Substitutions in a minibinder against an RsbRD N-terminal domain protein

The target was the RsbT co-antagonist protein RsbRD N-terminal domain-containing protein from Chlorobiaceae.

Target sequence, possibly a single domain of the protein: MSTTWDRVIRENRNEILRRWQEGVLDLFSEKIAPGSPIGAALADGMGMILDGFALGSERCSDGLERVARILAVHPIRPSRSMSMFMHLKTILLSVAPDGADSEACSSRIETLTLEAFDSFMAHREKIYQLKVEEALGRMHMLQRSVQS

Starting minibinder: MSQEEFRKAIEEALSSEDKKEKLFVAFQENGDDVVEENSDKLTESNKEVLEYAKYYTDKEELLWAAKRIIEIFS

Predicted complex (target, then binder):
């Protein structure tokens, strides 16, 4: 196991998470307190991403899905939402010792950003689908026949 | 919380002067319990409405979700 990024993250976990959560909460048009239910849910998902970061992008997938779900329900542009991963890269490079493999970090960030984009868009599409179906009345009629 | 209890909580929030805040609290505090206790009676689409609504903060989105819940749990 490479000790470089796994160790950097473990040794600085609370500082990384605090700074990262602060940046993600700034994406919202309304002020969201870090200790609020939404703030805590974001921090939990971001913590899962951090815990899997050095191990592989597939180890981050549950955290990515949770964060993407929360962001997708808000009117945040996809590019602005994905910028959270550029912020994470900046934080990681700032806490890393000299000689840390910055290219490995950047490569993982790029992979996570692409996977997060897929998850974010999947949630956005589902939310839109639910609203279109309601507006057109098709799901409403189907739900009445199934629900009653 | 039963479907009927949740629907009535949503209807009460809609009739209040601070409906945005009351709807936010109702979805955030009760949505998971409603899904868990009524899982066999809810379609996947209905569960998804509740799953997304617990994170809405915008009044328009909360009002949309409230109307959907009233229709779903009627």
């Amino acid at each position: 196991m490479s000790t470089t990024w796994d160790r950097v993250i473990r040794e600085n976990r609370n500082e990384i998470l605090r700074r990262w959560q602060e940046g993600v909460l700034d994406l919202f048009s309304e002020k969201i307190a870090p200790g609020s239910p939404i703030g805590a849910a974001l921090a939990d998902g971001m913590g899962m991403i951090l815990d899997g970061f050095a191990l592989g992008s597939e180890r981050c997938s549950d955290g990515l899905e949770r964060v993407a779900r929360i962001l997708a329900v808000h009117p945040i542009r996809p590019s602005r939402s994905m910028s959270m991963f550029m912020h994470l890269k900046t934080i990681l490079l700032s806490v890393a010792p000299d000689g840390a493999d910055s290219e490995a970090c950047s490569s993982r960030i790029e992979t996570l950003t692409l996977e997060a984009f897929d998850s974010f868009m999947a949630h956005r599409e589902k939310i839109y689908q639910l609203k279109v179906e309601e507006a057109l009345g098709r799901m409403h009629m189907l739900q009445r026949s199934v629900q009653s | 919380m039963s479907q009927e209890e949740f629907r009535k909580a949503i209807e009460e929030a809609l009739s209040s002067e601070d409906k945005k805040e009351k709807l936010f609290v109702a979805f955030q505090e009760n949505g998971d319990d409603v899904v868990e206790e009524n899982s066999d009676k809810l379609t996947e689409s209905n569960k998804e409405v509740l799953e997304y609504a617990k994170y809405y903060t915008d009044k328009e989105e909360l009002l949309w979700a409230a109307k959907r819940i009233i229709e779903i749990f009627s």

All structures and binding outcomes here were computed, and none was measured in an experiment.

The first candidate, Tyr56Met, scored above the starting design. This binder position lies in the loop between helices 3 and 4, and both side chains rested against the target's Val73. With methionine in place, the binder's Asp58 gained a contact with target Pro75, while its Trp64 lost one with target Glu134. A flexible hydrophobic side chain may have let the loop settle better than a rigid ring did. This became the working design.

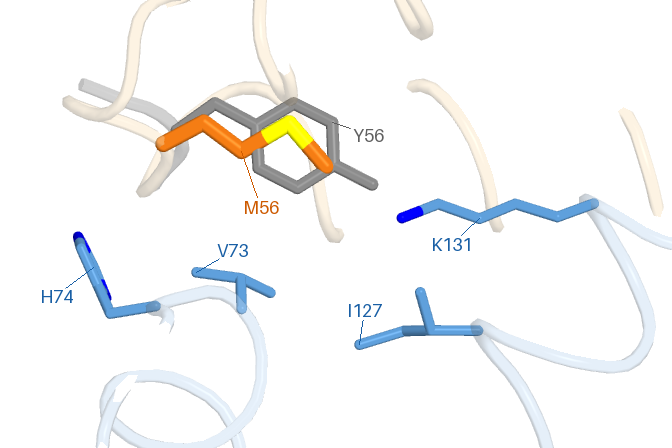
Tyr56Met near target Val73, His74, Ile127 and Lys131, with the old side chain in gray, the new one in orange and target residues in blue. The close-ups each come from a single predicted structure, whose polar contacts are dashed; the description keeps to bonds found in a majority of the models.

Tyr52Arg, in helix 3, scored far below the working design. The tyrosine had nestled among the target's Arg69, Val73, His123, Lys126, Ile127 and Leu130, with a hydrogen bond to His123. With arginine, the binder adopted a different pose, in which the new residue touched target Leu130, hydrogen-bonded to its backbone and formed a salt bridge with target Glu133. A partly hydrophobic pocket already flanked by positive charges was probably a poor home for another one.

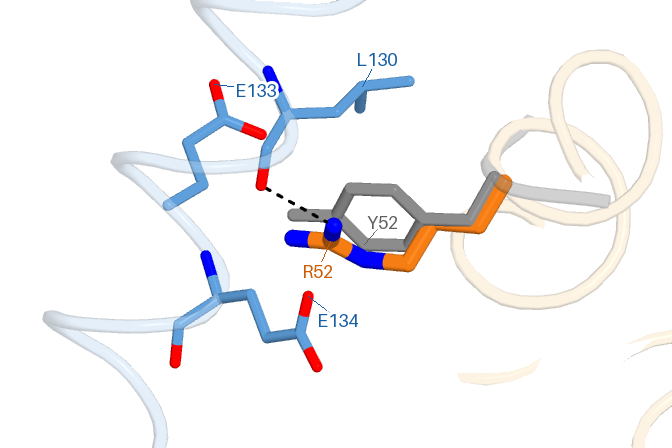
Tyr52Arg with target Leu130, Glu133 and Glu134, the old binder superimposed on the new pose.

Ser45Lys, also in helix 3, was a poorer predicted binder. Serine had hydrogen-bonded to the target's Glu133. Lysine made a salt bridge to that residue and lay against it and target Leu130, while the binder's Glu51 paired with target Arg69. These apparent gains did not explain the result.

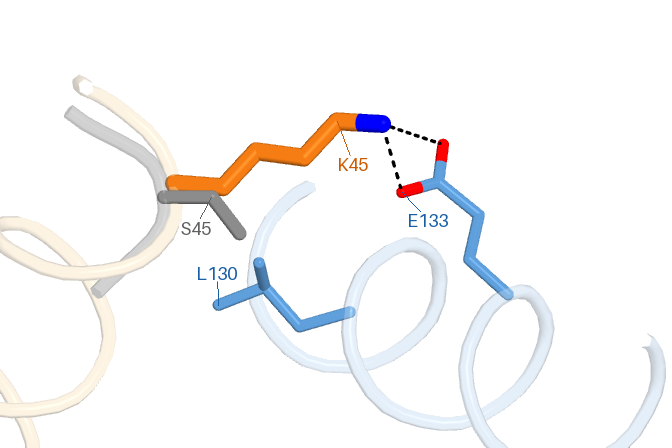
Ser45Lys beside target Leu130 and Glu133.

Glu48Leu was predicted to destabilize the complex. From helix 3, the glutamate had lain along the target's Lys126 and formed a salt bridge with it. Leucine gave up both interactions and touched target Leu130 instead. A branched, wholly nonpolar side chain may have been a poor match for a position so close to a charged group.

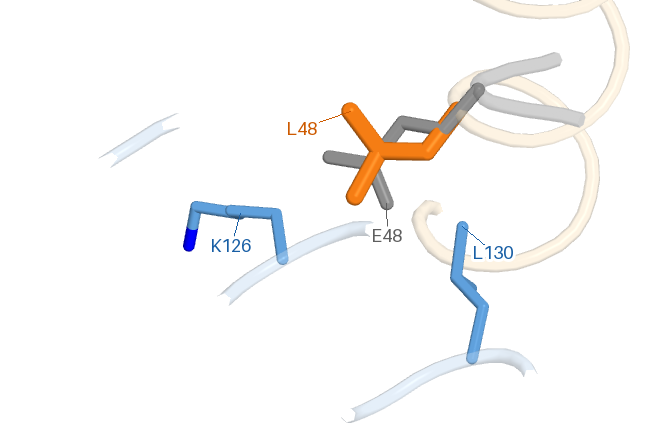
Glu48Leu beside target Lys126 and Leu130.

The neighboring substitution Val49Tyr gave a much poorer predicted binder. Valine had made a compact hydrophobic contact with the target's Leu130, whereas the tyrosine candidate could not be placed reliably on the target. The large ring may have crowded this part of helix 3, though there was no dependable structure to confirm that.

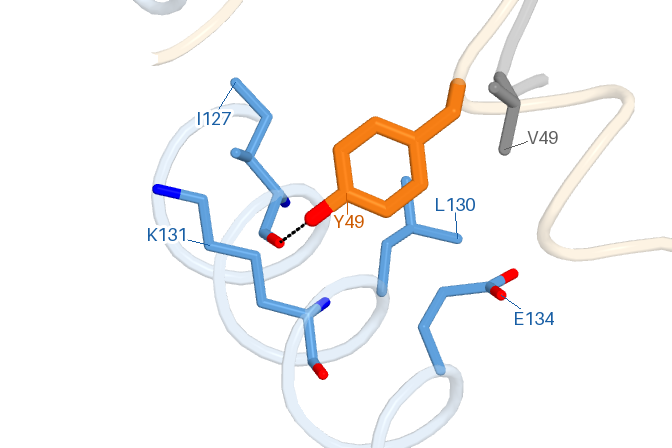
Val49Tyr with target Ile127, Leu130, Lys131 and Glu134.

In helix 4, Glu61Tyr scored far below the working design. The glutamate had formed a salt bridge with the target's Lys131. Tyrosine leaned against that lysine and target Val73, and the binder's Tyr55 picked up a contact with target Ala41. The added packing apparently could not replace the charge pair.

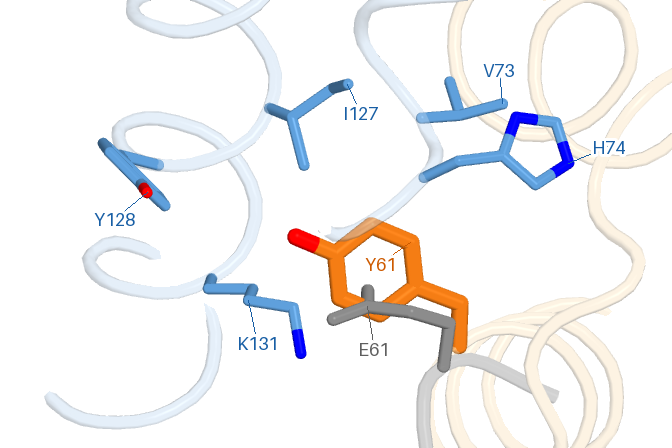
Glu61Tyr among target Val73, His74, Ile127, Tyr128 and Lys131.

Tyr52Phe was predicted to destabilize the complex greatly. Phenylalanine touched the same target residues as tyrosine but, lacking the hydroxyl, made no hydrogen bond to the target's His123. New contacts from the binder's Glu51 to target Arg69 and from its Thr57 to target Ile38 did not compensate. Since the ring's contacts survived, the missing hydrogen bond was the likeliest cause. Covering a polar group such as histidine without supplying a partner can be costly.

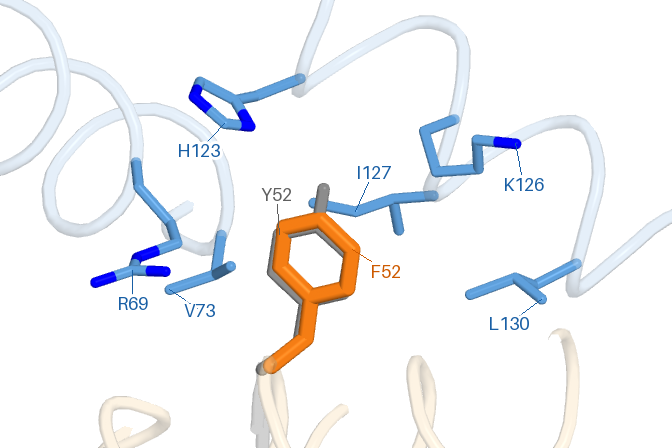
Tyr52Phe among target Arg69, Val73, His123, Lys126, Ile127 and Leu130.

The loop substitution Thr57Lys scored below the working design. Threonine had hydrogen-bonded to the target's His74, and lysine reached that residue only through a backbone hydrogen bond. A short side chain holds its hydroxyl close to the loop, a geometry that the long, positively charged lysine probably could not reproduce.

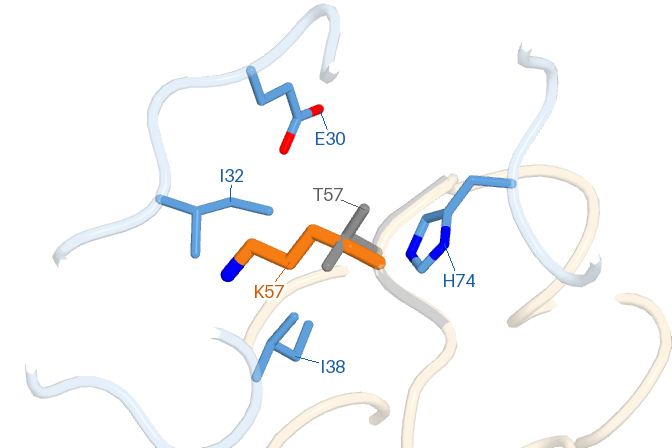
Thr57Lys with target Glu30, Ile32, Ile38 and His74.

Gln28His in helix 2 and Glu71Gln in helix 4, made together, were predicted to stabilize the complex. Histidine kept the contact that glutamine had made with the target's Pro37. The binder's Glu71 had formed a salt bridge with target Arg138 but also sat near the like charge of target Glu134, and the neutral Gln71 only grazed those two residues. Elsewhere, the binder's Phe24 gained a contact with target Pro37, its Tyr55 and Thr57 reached target Ile38, and its Trp64 lost a hydrogen bond to target Glu134. Relief of charge repulsion was a plausible contributor, but neither substitution was tested alone. Both were carried into the working design.

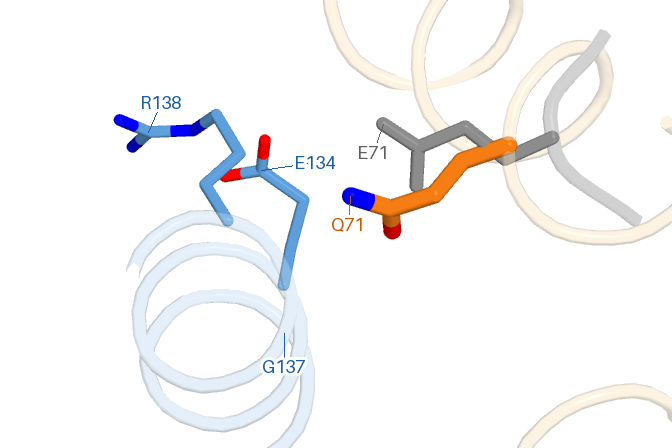
Glu71Gln near target Glu134, Gly137 and Arg138.

Glu61Lys was a far poorer predicted binder. It put a positive charge where glutamate had paired with the target's Lys131, and no trustworthy pose emerged. Together with the earlier tyrosine result, this suggested that the position needed its negative charge.

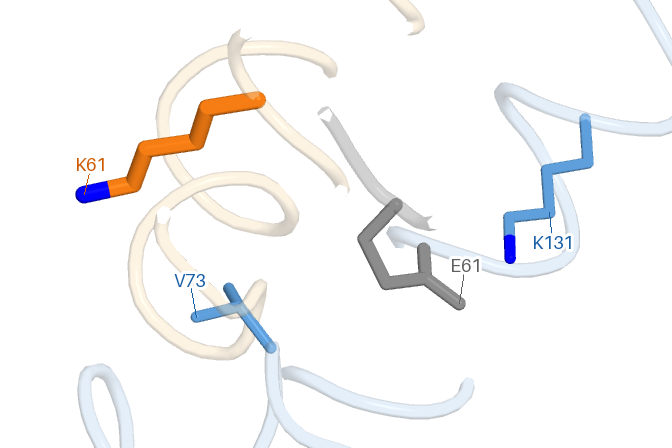
Glu61Lys with target Val73 and Lys131, the candidate superimposed on the earlier design's pose.

Trp64Tyr, in helix 4, scored below the working design. Tryptophan had lain across the target's Leu130 and Lys131. Tyrosine hydrogen-bonded to the backbone of both and rested against target Lys131 and Glu134, but lost the packing against Leu130. The broad indole surface seemed to be worth more here than the extra polar contacts.

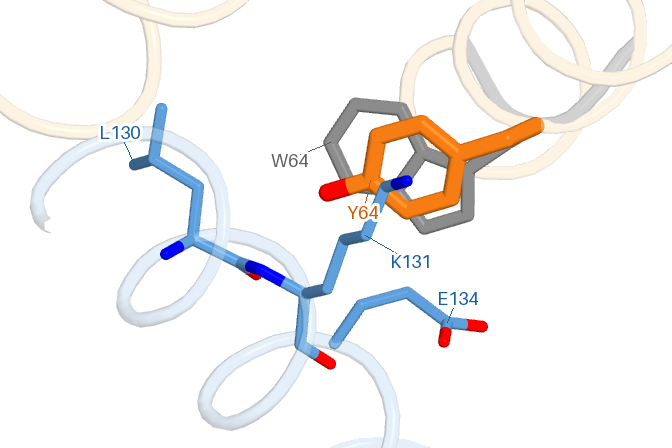
Trp64Tyr beside target Leu130, Lys131 and Glu134.

Combining Trp64Tyr with Lys67His also gave a poorer predicted binder than the working design. Tyrosine again traded packing against the target's Leu130 for a hydrogen bond to its backbone, while touching target Lys131 and Glu134. One turn along helix 4, neither lysine nor histidine at position 67 made a lasting target contact, so the loss of tryptophan remained the likely explanation.

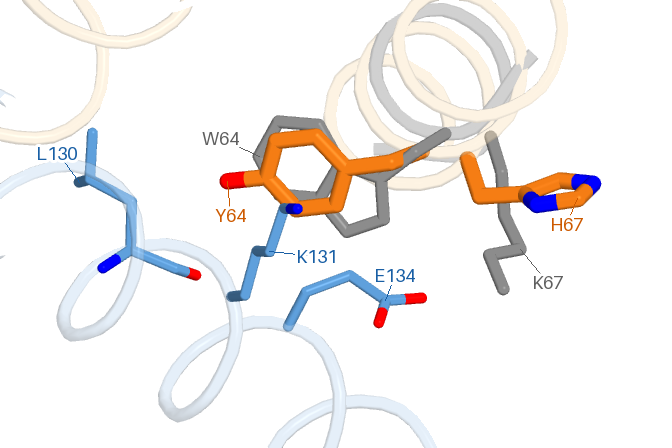
Trp64Tyr and Lys67His with target Leu130, Lys131 and Glu134.

Glu48Arg scored about level with the working design and was not kept. Arginine preserved the contact with the target's Leu130, but replaced the salt bridge to target Lys126 with a close approach of like charges. The binder's Trp64 also gained a contact with target Glu134. The salt bridge therefore looked dispensable, and leucine's earlier drop may have reflected a preference for a long side chain with a polar tip.

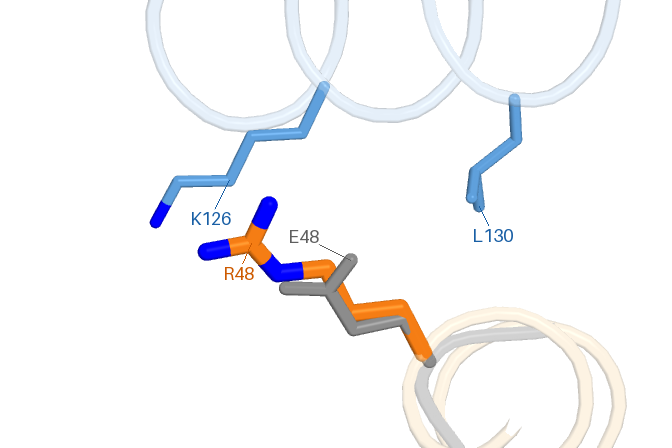
Glu48Arg beside target Lys126 and Leu130.

Thr57Arg was predicted to destabilize the complex severely. In the working design, threonine touched the target's Ile38 and made both side-chain and backbone hydrogen bonds with target His74. With arginine, the prediction settled on no reliable arrangement. As with lysine, a long, positive side chain seemed unable to stand in for a small hydroxyl-bearing one.

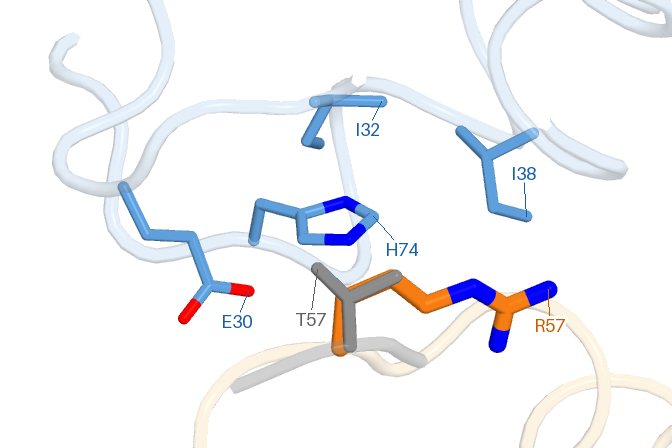
Thr57Arg with target Glu30, Ile32, Ile38 and His74, the candidate superimposed on the earlier design's pose.

Lys67Asn left predicted binding essentially unchanged. Neither side chain engaged the target consistently, which fitted the neutral result. The binder's Trp64 gained a contact with target Glu134 and its Arg68 formed a salt bridge with target Glu133, without any clear benefit. The working design kept its lysine.

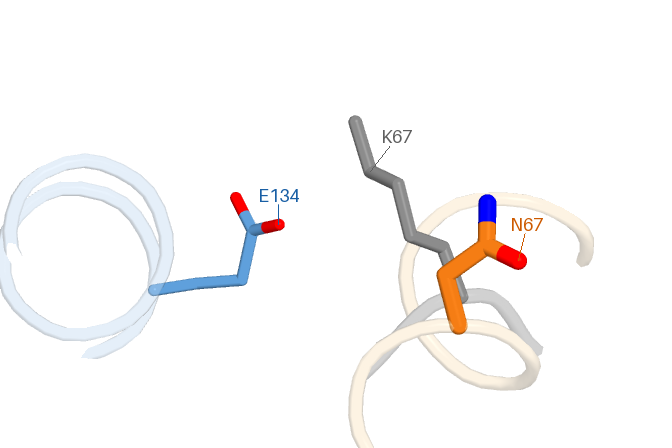
Lys67Asn near target Glu134.

A candidate carrying both Tyr52Gln and Trp64Asn scored far below the working design. Glutamine lost the tyrosine's extensive packing and its hydrogen bond to the target's His123, and merely brushed target Leu130. Asparagine made no persistent contact where tryptophan had covered target Leu130 and Lys131, and the binder shifted to another pose. Removing both rings probably stripped away much of the interface's core, although the cost could not be divided between the two substitutions.

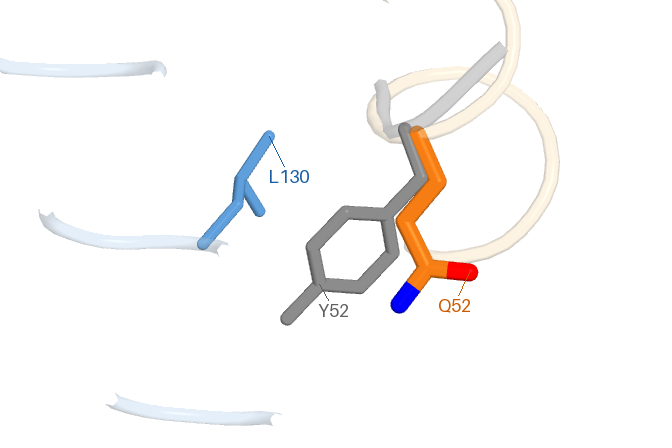
Tyr52Gln with target Leu130, the old binder superimposed on the new pose.

Lys67Arg was a better predicted binder and became the working design. Where lysine had found no steady partner, arginine formed a salt bridge with the target's Glu134. The binder's Trp64 and Gln71 also closed against that glutamate, and Gln71 hydrogen-bonded to its backbone. Arginine's reach and broad guanidinium group probably allowed a pairing that lysine, histidine and asparagine had not sustained.

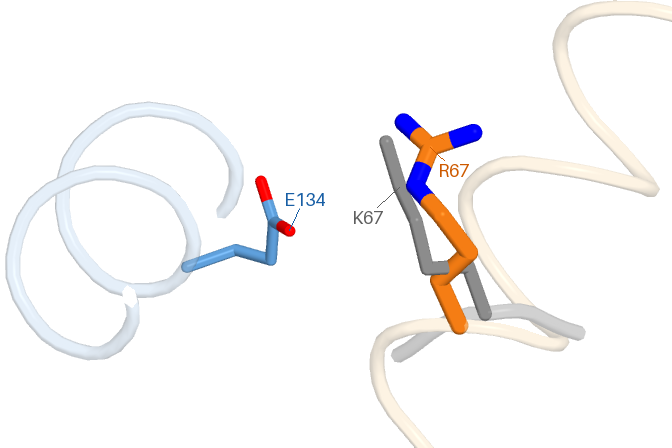
Lys67Arg beside target Glu134.

That candidate was the best overall. It carried Gln28His, Tyr56Met, Lys67Arg and Glu71Gln, scored far above the starting design and had a confidently predicted interface.

Final sequence: MSQEEFRKAIEEALSSEDKKEKLFVAFHENGDDVVEENSDKLTESNKEVLEYAKYMTDKEELLWAARRIIQIFS

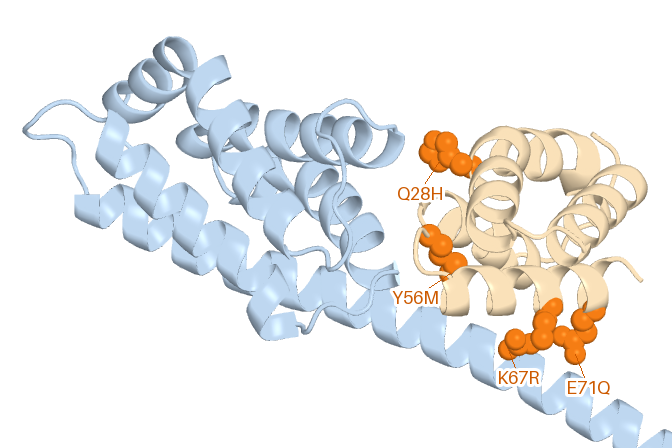
The whole final complex, with the target in pale blue, the binder in pale orange and the side chains that differ from the start as orange spheres.

Against this target, the predictions favored an interface built around the binder's Tyr52, with its ring against target Val73, Ile127 and Leu130 and its hydroxyl paired with target His123. They also favored a compact valine at binder position 49 and a broad tryptophan at 64, both against target Leu130. In the binder's loop, methionine at 56 suited target Val73, and threonine at 57 suited target His74 and Ile38.

Around that core, the predictions favored glutamate at binder position 61 facing target Lys131, arginine at 67 facing target Glu134, and serine over lysine at 45 facing target Glu133. Binder position 48 accepted a long side chain of either charge, while histidine at 28 and neutral glutamine at 71 were supported only as a pair. The changes to avoid in the binder, according to the predictions, were removing the hydroxyl or ring at 52, losing the acid at 61, shrinking the ring at 64, and placing a bulky aromatic at 49, leucine at 48 or a long positive side chain at 57.